# Designing a minibinder against shikimate dehydrogenase

The site on shikimate dehydrogenase (NADP(+)) from Magnetococcus marinus posed a problem of mixed chemistry. Its largely helical surface set proline, valine and leucine among charged side chains and backbone groups, so a binder had to cover nonpolar patches without stranding their polar neighbors.

Target sequence: MLSKALNINGETGLLAVIGDPVSHSLSPKMHNLALRHCQLNYCYVALPVKPHNLVRAVQGFAAMGMRGFNATIPHKENLLPLMHTLSEEASHIGAVNTVVIDDDGKMTGHNTDAYGFITGLKEAWRSDLSGLTAIMLGSGGAARAILYGLIQAKAARVIIANRTIERAQALIEAMQPYAPNTQLMVAPTQADQLPLESCDLLINTTSMGLKGETIPYIDLARLPHHAFVSDIVYGAHPTPLLRATAQHQLGGQDGLPMLIHQGAKAFELWTGHSMPVELVEHTLRQ

Starting binder sequence: MVSELKETAEELREILKEQAENLKESGDTELALKIIQILVYLFNRVYKYFIEGKSDEEKKEAEKIYKEFMKELVESFRKVKKIQEEQEKEN

This is the structural model for those sequences.
């Protein structure tokens, strides 16, 4: 007989993550562990949804009485107009990663990525993030949420480094209304154009390093000794960036805490229960 | 067939432009958001119709048109949400 955690019956509720692709997501493992720990009769699955099927899929989820779902690439932005209401964070970030469905089928779009990043960062580095200067690599969807989180944490300055300057500029324009006390700047991805010597926090929000790639325009020797390096990429082995971070005796963190904390927030929204985040992290690191 | 999808997207884009002009005159962000949502639902239904039974190559070309116009609709939605937020702050 399988454990209680695997016992599906006619009353078992469904939660999901949707994406294209999504089969490699750690969210099902994370959430099912938490569901079993909390003794909640739900299961969480990964559901591949092509971009052109998003509207039909979302309508189906509401029709089936699902409690909610997560969304990843490429659906986070396209979910915006499909929601009945948006949380302040989802509206300001301009992307939805978490949907809560009420008993009437009404959908509230949330974004837990900013919370996830900031919570993980405070745990690993320092509780007060105000006044820092950050250099953030990338200007995609993850960068958008992370930038919003840094703004809300009252960072003094965020320098966005992106291969395509226009994309970084567009991100600044989108976030500027929410950043009256945070200086937002653009830099090209060239070593001599990045002020690493004044950087408190270096953040990789790109997929660089996922397959072992290096980031050639980042020389960690230029960082001050107090600097912290955050790489949202995670895996079985440290990324080249984080290996170099350790070699330079700098503090650093991969993307797993962000994944866990964004998931923990979604879990609370759906179930009203706290995720056992330490147990989850221990299990996912194995 | 791909030209028909492009023509449909252009027709819906004209409706989107008219809504943007109406929003400038009326300030009615609730109506603007509802119209954009309707355009999203409509375009997705039309897209599914156009790709039914098509070859993989034709679907690939249609997907480019789909992604481009969906991006426009989402960006329009974001812009109206920002206007709505500004109206709420002024009160």
């Amino acid at each position: 007989m399988l454990s209680k955690a695997l016992n599906i019956n006619g009353e078992t509720g469904l939660l999901a993550v949707i994406g294209d692709p999504v089969s490699h997501s750690l969210s099902p493992k994370m959430h099912n562990l938490a569901l079993r720990h909390c003794q909640l009769n739900y299961c969480y699955v990964a559901l591949p949804v092509k971009p052109h099927n998003l509207v039909r899929a979302v309508q189906g989820f509401a029709a089936m009485g699902m409690r909610g779902f997560n969304a990843t690439i490429p659906h986070k932005e396209n979910l915006l107009p499909l929601m009945h209401t948006l949380s302040e964070e989802a509206s300001h970030i301009g992307a939805v990663n978490t949907v809560v469905i009420d008993d009437d089928g009404k959908m509230t779009g949330h974004n837990t990525d900013a919370y996830g990043f900031i919570t993980g960062l405070k745990e690993a580095w320092r509780s007060d993030l105000s006044g820092l200067t950050a250099i953030m690599l990338g200007s995609g969807g993850a960068a958008r949420a992370i930038l919003y989180g840094l703004i809300q944490a009252k960072a003094a300055r965020v320098i966005i480094a992106n291969r395509t300057i226009e994309r970084a500029q567009a991100l600044i324009e989108a976030m500027q209304p929410y950043a009256p006390n945070t200086q937002l700047m653009v830099a090209p991805t060239q070593a001599d154009q990045l002020p690493l010597e004044s950087c408190d926090l270096l953040i990789n929000t790109t997929s660089m390093g996922l397959k072992g790639e290096t980031i050639p325009y980042i020389d960690l020797a230029r960082l001050p000794h107090h600097a912290f390096v955050s790489d949202i990429v995670y895996g079985a082995h440290p990324t080249p960036l984080l290996r170099a971070t350790a070699q330079h005796q700098l503090g650093g963190q991969d993307g797993l805490p962000m994944l866990i904390h964004q998931g923990a927030k979604a879990f609370e929204l759906w179930t009203g229960h706290s995720m056992p985040v330490e147990l989850v992290e221990h299990t996912l690191r194995q | 067939m791909v030209s028909e999808l492009k023509e449909t997207a252009e027709e819906l884009r004209e409706i989107l432009k008219e809504q943007a002009e109406n929003l400038k005159e009326s300030g009615d962000t609730e109506l603007a958001l509802k119209i954009i949502q309707i355009l999203v639902y409509l375009f997705n239904r039309v897209y599914k119709y156009f790709i039914e039974g098509k070859s993989d190559e034709e679907k690939k070309e249609a997907e480019k048109i789909y992604k481009e116009f969906m991006k426009e609709l989402v960006e329009s939605f974001r812009k109206v949400k920002k206007i709505q937020e500004e109206q709420e702050k002024e009160n």

The 91-residue minibinder met this surface with its second and third helices. All structures were computed, and each verdict on whether a replacement helped, hurt or preserved binding came from calculation rather than measurement.

## The third helix near target Glu77 and Leu80

The model suggested that F77Y, the first step, left affinity for the target far lower than before. Binder Phe77 had rested against target Leu80 and Pro81, whereas the tyrosine variant could not be placed reliably. The added hydroxyl may have been costly to bury among these nonpolar side chains. The starting design was kept.

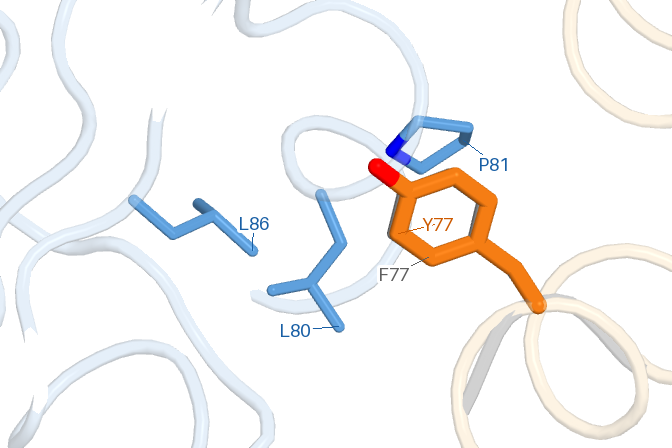
F77Y overlaid on the earlier pose near target Leu80, Pro81 and Leu86, with the old side chain gray, the new one orange and target residues blue. The close-ups each come from a single predicted structure, whose polar contacts are dashed; the discussion ignores those that don't recur across predictions.

Taken on its own, R78K appeared to favor predicted binding. Binder Arg78 had formed a salt bridge with target Glu77 and a hydrogen bond to the Gly94 backbone, while lying near the similarly charged Arg144. Lysine kept the bridge, gave up the hydrogen bond and settled against Leu80 and Gly94. It remained near Arg144, and binder Glu75 now approached target Glu77, so relief of repulsion was an unlikely explanation. The slimmer side chain may simply have fitted better. This became the best design so far.

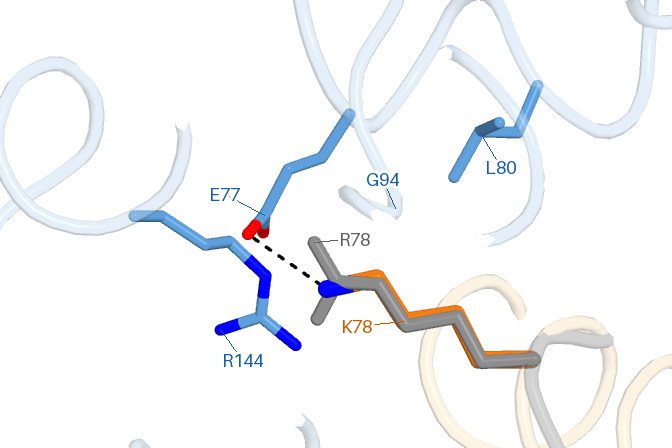
R78K among target Glu77, Leu80, Gly94 and Arg144.

## The surfaces around target His52 and Pro81

It seemed from the prediction that E63V left affinity much lower. Binder Glu63, in the third helix, had made no consistent contact with the target, yet with valine there the complex had no dependable model. The contacts did not explain the loss, and the replacement was dropped.

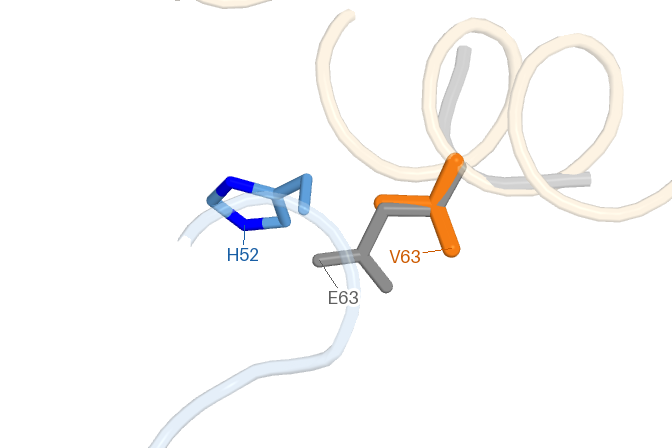
E63V overlaid on the earlier pose near target His52.

The model indicated that V74Y sharply reduced affinity. Binder Val74, also in the third helix, had nestled against target Glu77, Asn78 and Pro81. The variant's binding geometry was uncertain, perhaps because a large aromatic ring could not fit the space that valine had occupied. Valine stayed.

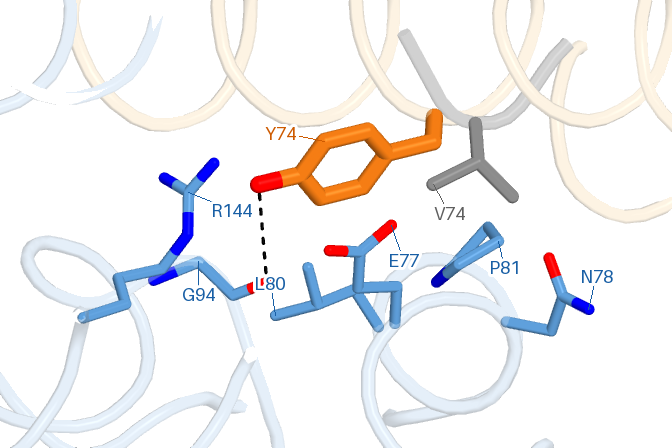
V74Y with target Glu77, Asn78, Leu80, Pro81, Gly94 and Arg144.

By itself, Y66F appeared to disfavor computed binding strongly. Binder Tyr66, on the third helix, had lain against target Pro51 and His52 and hydrogen-bonded to the Pro51 backbone. Phenylalanine preserved the ring without the hydroxyl, and no trustworthy arrangement emerged. That pointed to a role for the hydroxyl in this design, and tyrosine was retained.

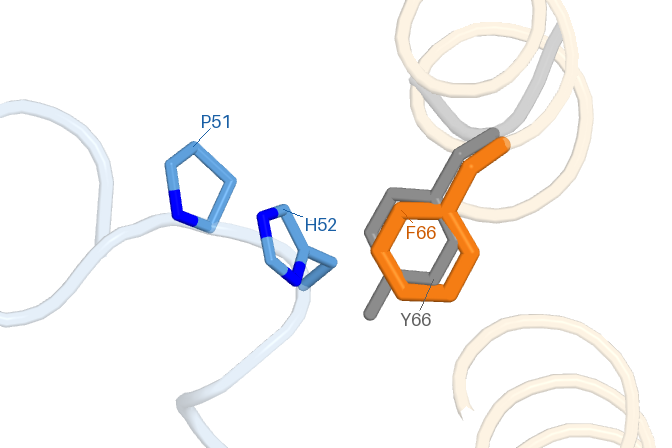
Y66F overlaid on the earlier pose beside target Pro51 and His52.

It seemed that Q37L left predicted affinity far lower. From the second helix, binder Gln37 had touched target Pro81 and hydrogen-bonded to its backbone. Leucine had no side-chain donor to offer that carbonyl, which may explain why the variant lacked a well-defined placement. It was set aside.

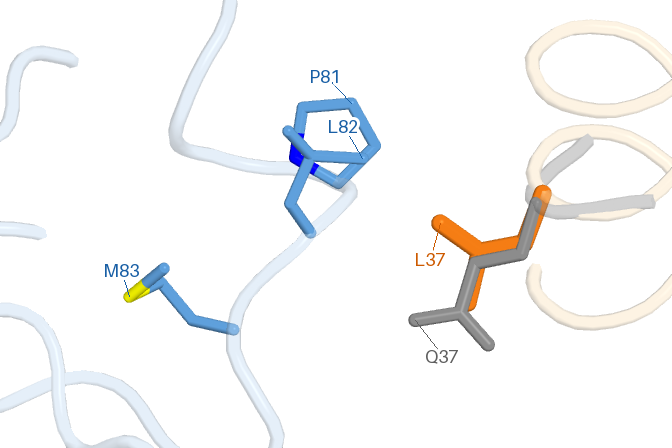
Q37L overlaid on the earlier pose near target Pro81, Leu82 and Met83.

The model suggested that E63A left affinity much lower than before. As with valine, no reliable complex resulted, although binder Glu63 had no steady target contact to lose. Alanine suits helices well, so poor helix formation was an unlikely common cause. Both replacements removed a carboxylate, hinting at a role that the contacts had not revealed. Glutamate remained.

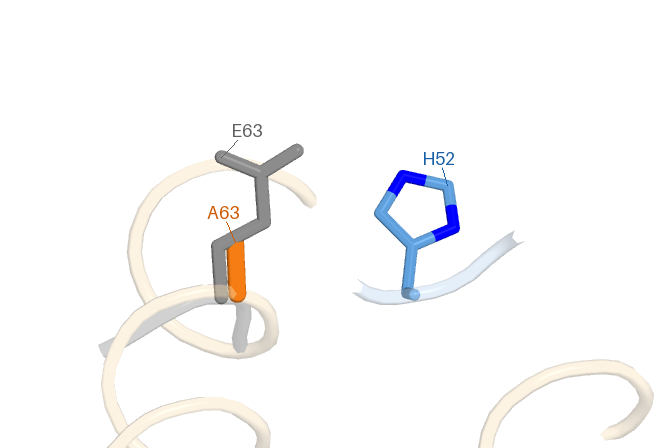
E63A overlaid on the earlier pose near target His52.

Taken alone, Y66L appeared to disfavor binding in the model. Leucine still touched target His52 but lost both the packing and the backbone hydrogen bond that binder Tyr66 had made with Pro51. The missing hydroxyl was a plausible factor for leucine and phenylalanine alike, though the contacts did not explain why leucine suffered less. It was not carried forward.

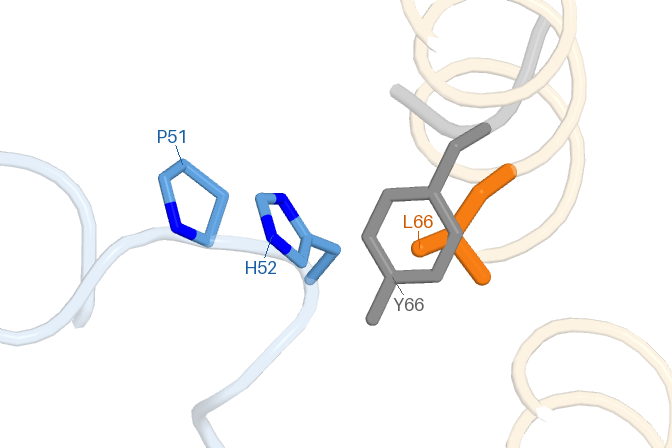
Y66L beside target Pro51 and His52.

It seemed that V74L lowered computed affinity greatly. The fit of binder Val74 against target Glu77, Asn78 and Pro81 gave way to an uncertain complex. Leucine was still nonpolar but longer and differently branched, suggesting that shape mattered here as well as hydrophobicity. The replacement was discarded.

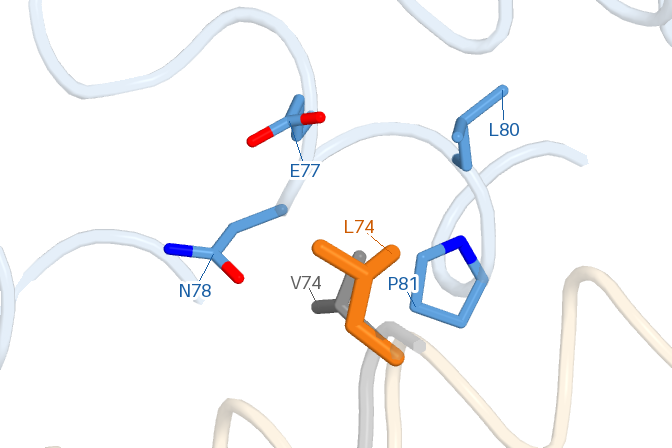
V74L among target Glu77, Asn78, Leu80 and Pro81.

The model suggested that V74R also left affinity far below that of the best design so far. Arginine could in principle have paired with target Glu77, but the variant yielded no credible binding arrangement. Any attraction presumably failed to offset putting a long, charged side chain where binder Val74 had sat closely. Valine was kept.

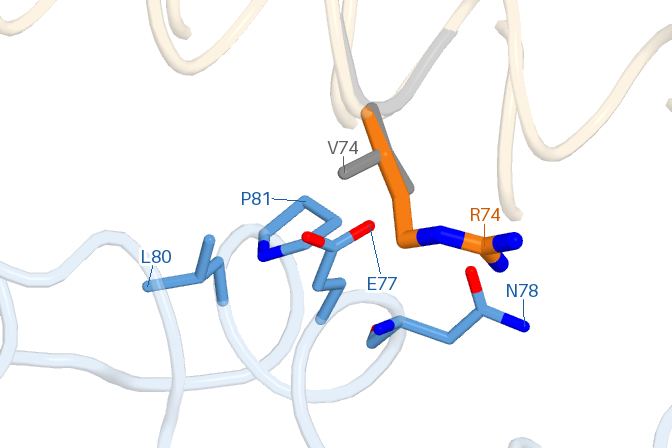
V74R overlaid on the earlier pose near target Glu77, Asn78, Leu80 and Pro81.

On its own, Q37M appeared highly unfavorable to predicted binding. Methionine resembled glutamine in reach and flexibility, yet this variant could not be positioned with any certainty. Like leucine, it could not reproduce the hydrogen bond from binder Gln37 to the target Pro81 backbone, strengthening the inference that the amide mattered. Glutamine stayed.

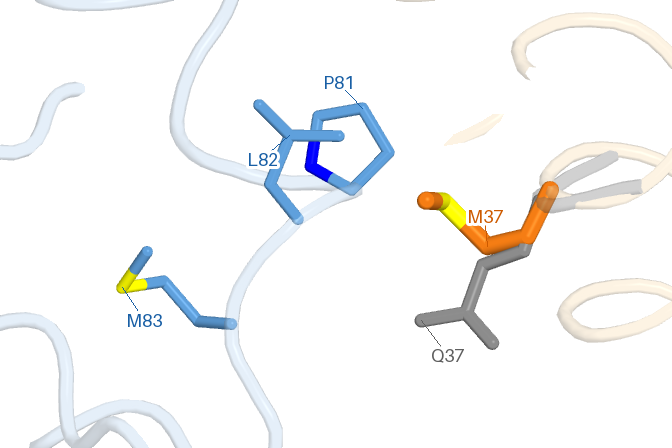
Q37M overlaid on the earlier pose near target Pro81, Leu82 and Met83.

## The middle of the site, around target Asn78

It seemed that M70Y left predicted affinity higher. Binder Met70, in the third helix, had touched only target Asn78. Tyrosine kept that contact, reached Val55 and hydrogen-bonded to the Asn78 backbone, so its ring and hydroxyl probably suited this partly polar patch.

Other binder residues adjusted: Lys48 gained a hydrogen bond to the target His52 backbone, and Lys67 met Pro51. Meanwhile binder Val74 lost touch with Asn78, Lys78 left Gly94, and Tyr66 lost its hydrogen bond to Pro51, which was therefore dispensable in this setting. The variant, carrying R78K and M70Y, became the best design so far.

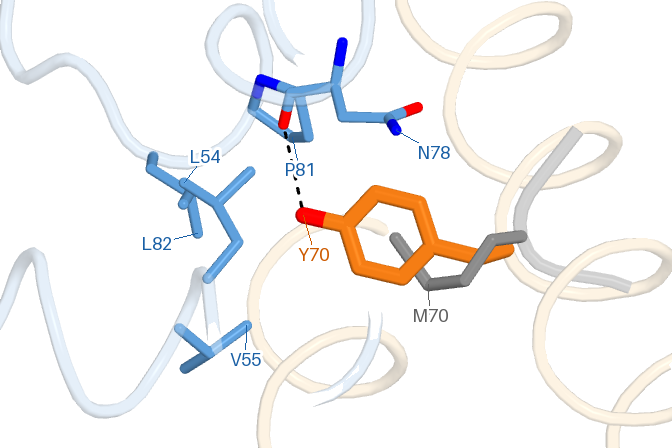
M70Y among target Leu54, Val55, Asn78, Pro81 and Leu82.

The model suggested that V74A left affinity far lower than before. Binder Val74 now rested against target Glu77 and Pro81, and trimming it to alanine left the binding mode unresolved. Alanine probably underfilled a space that the larger residues had crowded, consistent with a need for valine's particular size. It was not adopted.

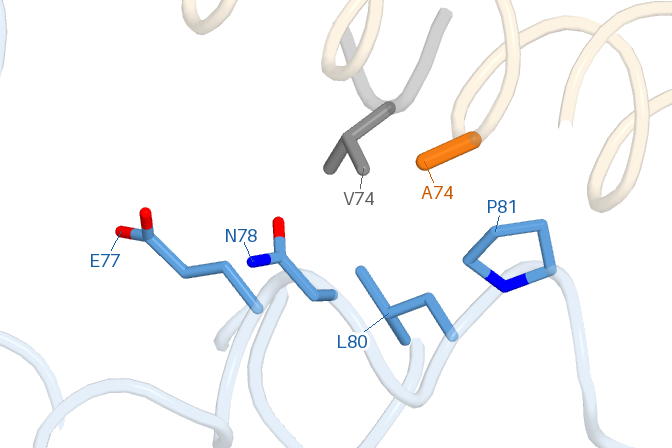
V74A among target Glu77, Asn78, Leu80 and Pro81.

## The second helix along target Arg56 and Pro81

Taken on its own, K48F appeared to favor predicted binding strongly. Binder Lys48 had hydrogen-bonded to target Asn53 and the His52 backbone, but had also held a positive charge close to Arg56. Phenylalanine gave up those bonds and lay against His52 and Arg56. Removing the repulsion while adding a ring, which can interact well with histidine and arginine, probably outweighed the loss, though the two effects were not separated. K48F joined the best design so far.

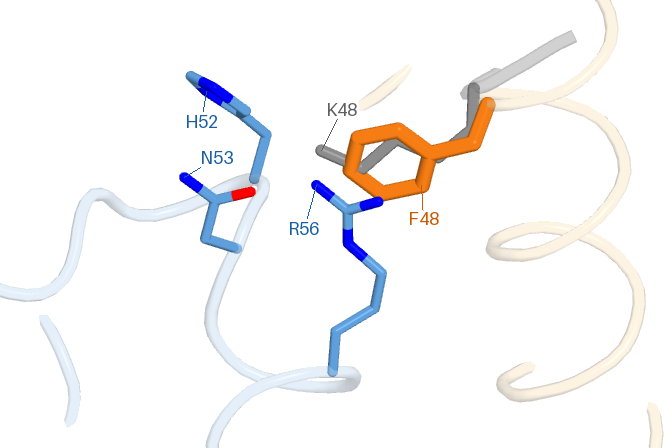
K48F beside target His52, Asn53 and Arg56.

It seemed from the calculation that V40R left affinity much lower. Binder Val40 had sat against target Pro81, and the arginine variant had no convincing docked position. A bulky, charged side chain was probably ill suited to this close nonpolar contact. Valine was retained.

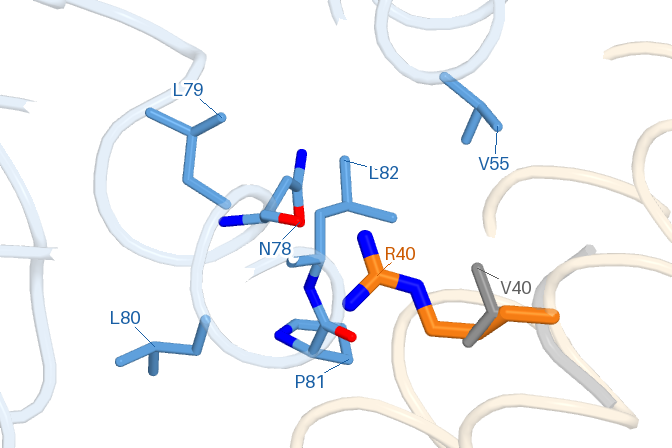
V40R overlaid on the earlier pose near target Val55, Asn78, Leu79, Leu80, Pro81 and Leu82.

## The interface as a whole

The best design overall combined R78K, M70Y and K48F. It was predicted to bind far better than the starting design, with a confidently modelled interface.

Final binder sequence: MVSELKETAEELREILKEQAENLKESGDTELALKIIQILVYLFNRVYFYFIEGKSDEEKKEAEKIYKEFYKELVESFKKVKKIQEEQEKEN

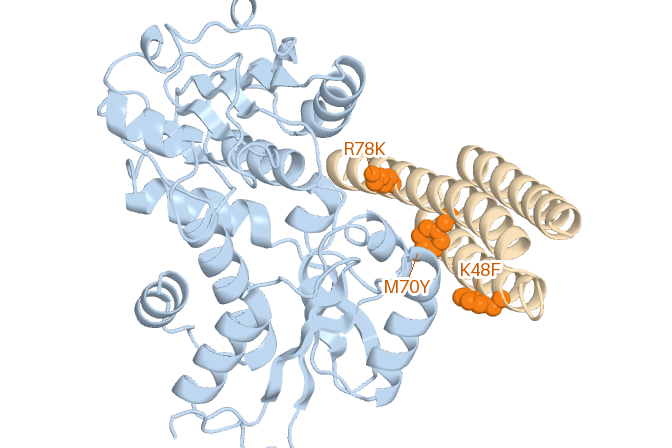
The final complex, with the target pale blue, the binder pale orange and side chains differing from the start as orange spheres.

Around target Pro81, the predictions favored closely fitting nonpolar binder residues, Val40, Val74 and Phe77, alongside the hydrogen-bonding amide of Gln37. Toward target His52, Val55, Arg56 and Asn78, they favored the aromatic Phe48, Tyr66 and Tyr70. Binder Glu63 was also worth keeping, and its hydrogen bond to His52 in the final model offered a possible reason. At binder position 78, lysine was preferred to arginine as the partner for target Glu77.

Among untested binder positions, Tyr41 and Asn44 covered target Val55, Tyr47 and Lys67 met His52 and Pro51 respectively, and Lys82 and Glu85 made hydrogen bonds around Ala174, Ser91 and Tyr178.

The predictions argued against resizing binder Val74, putting arginine at position 40, adding a hydroxyl to Phe77, or making positions 37, 63 and 66 nonpolar. Beside target Arg56, they favored a neutral ring over a positive charge, even at the cost of hydrogen bonds.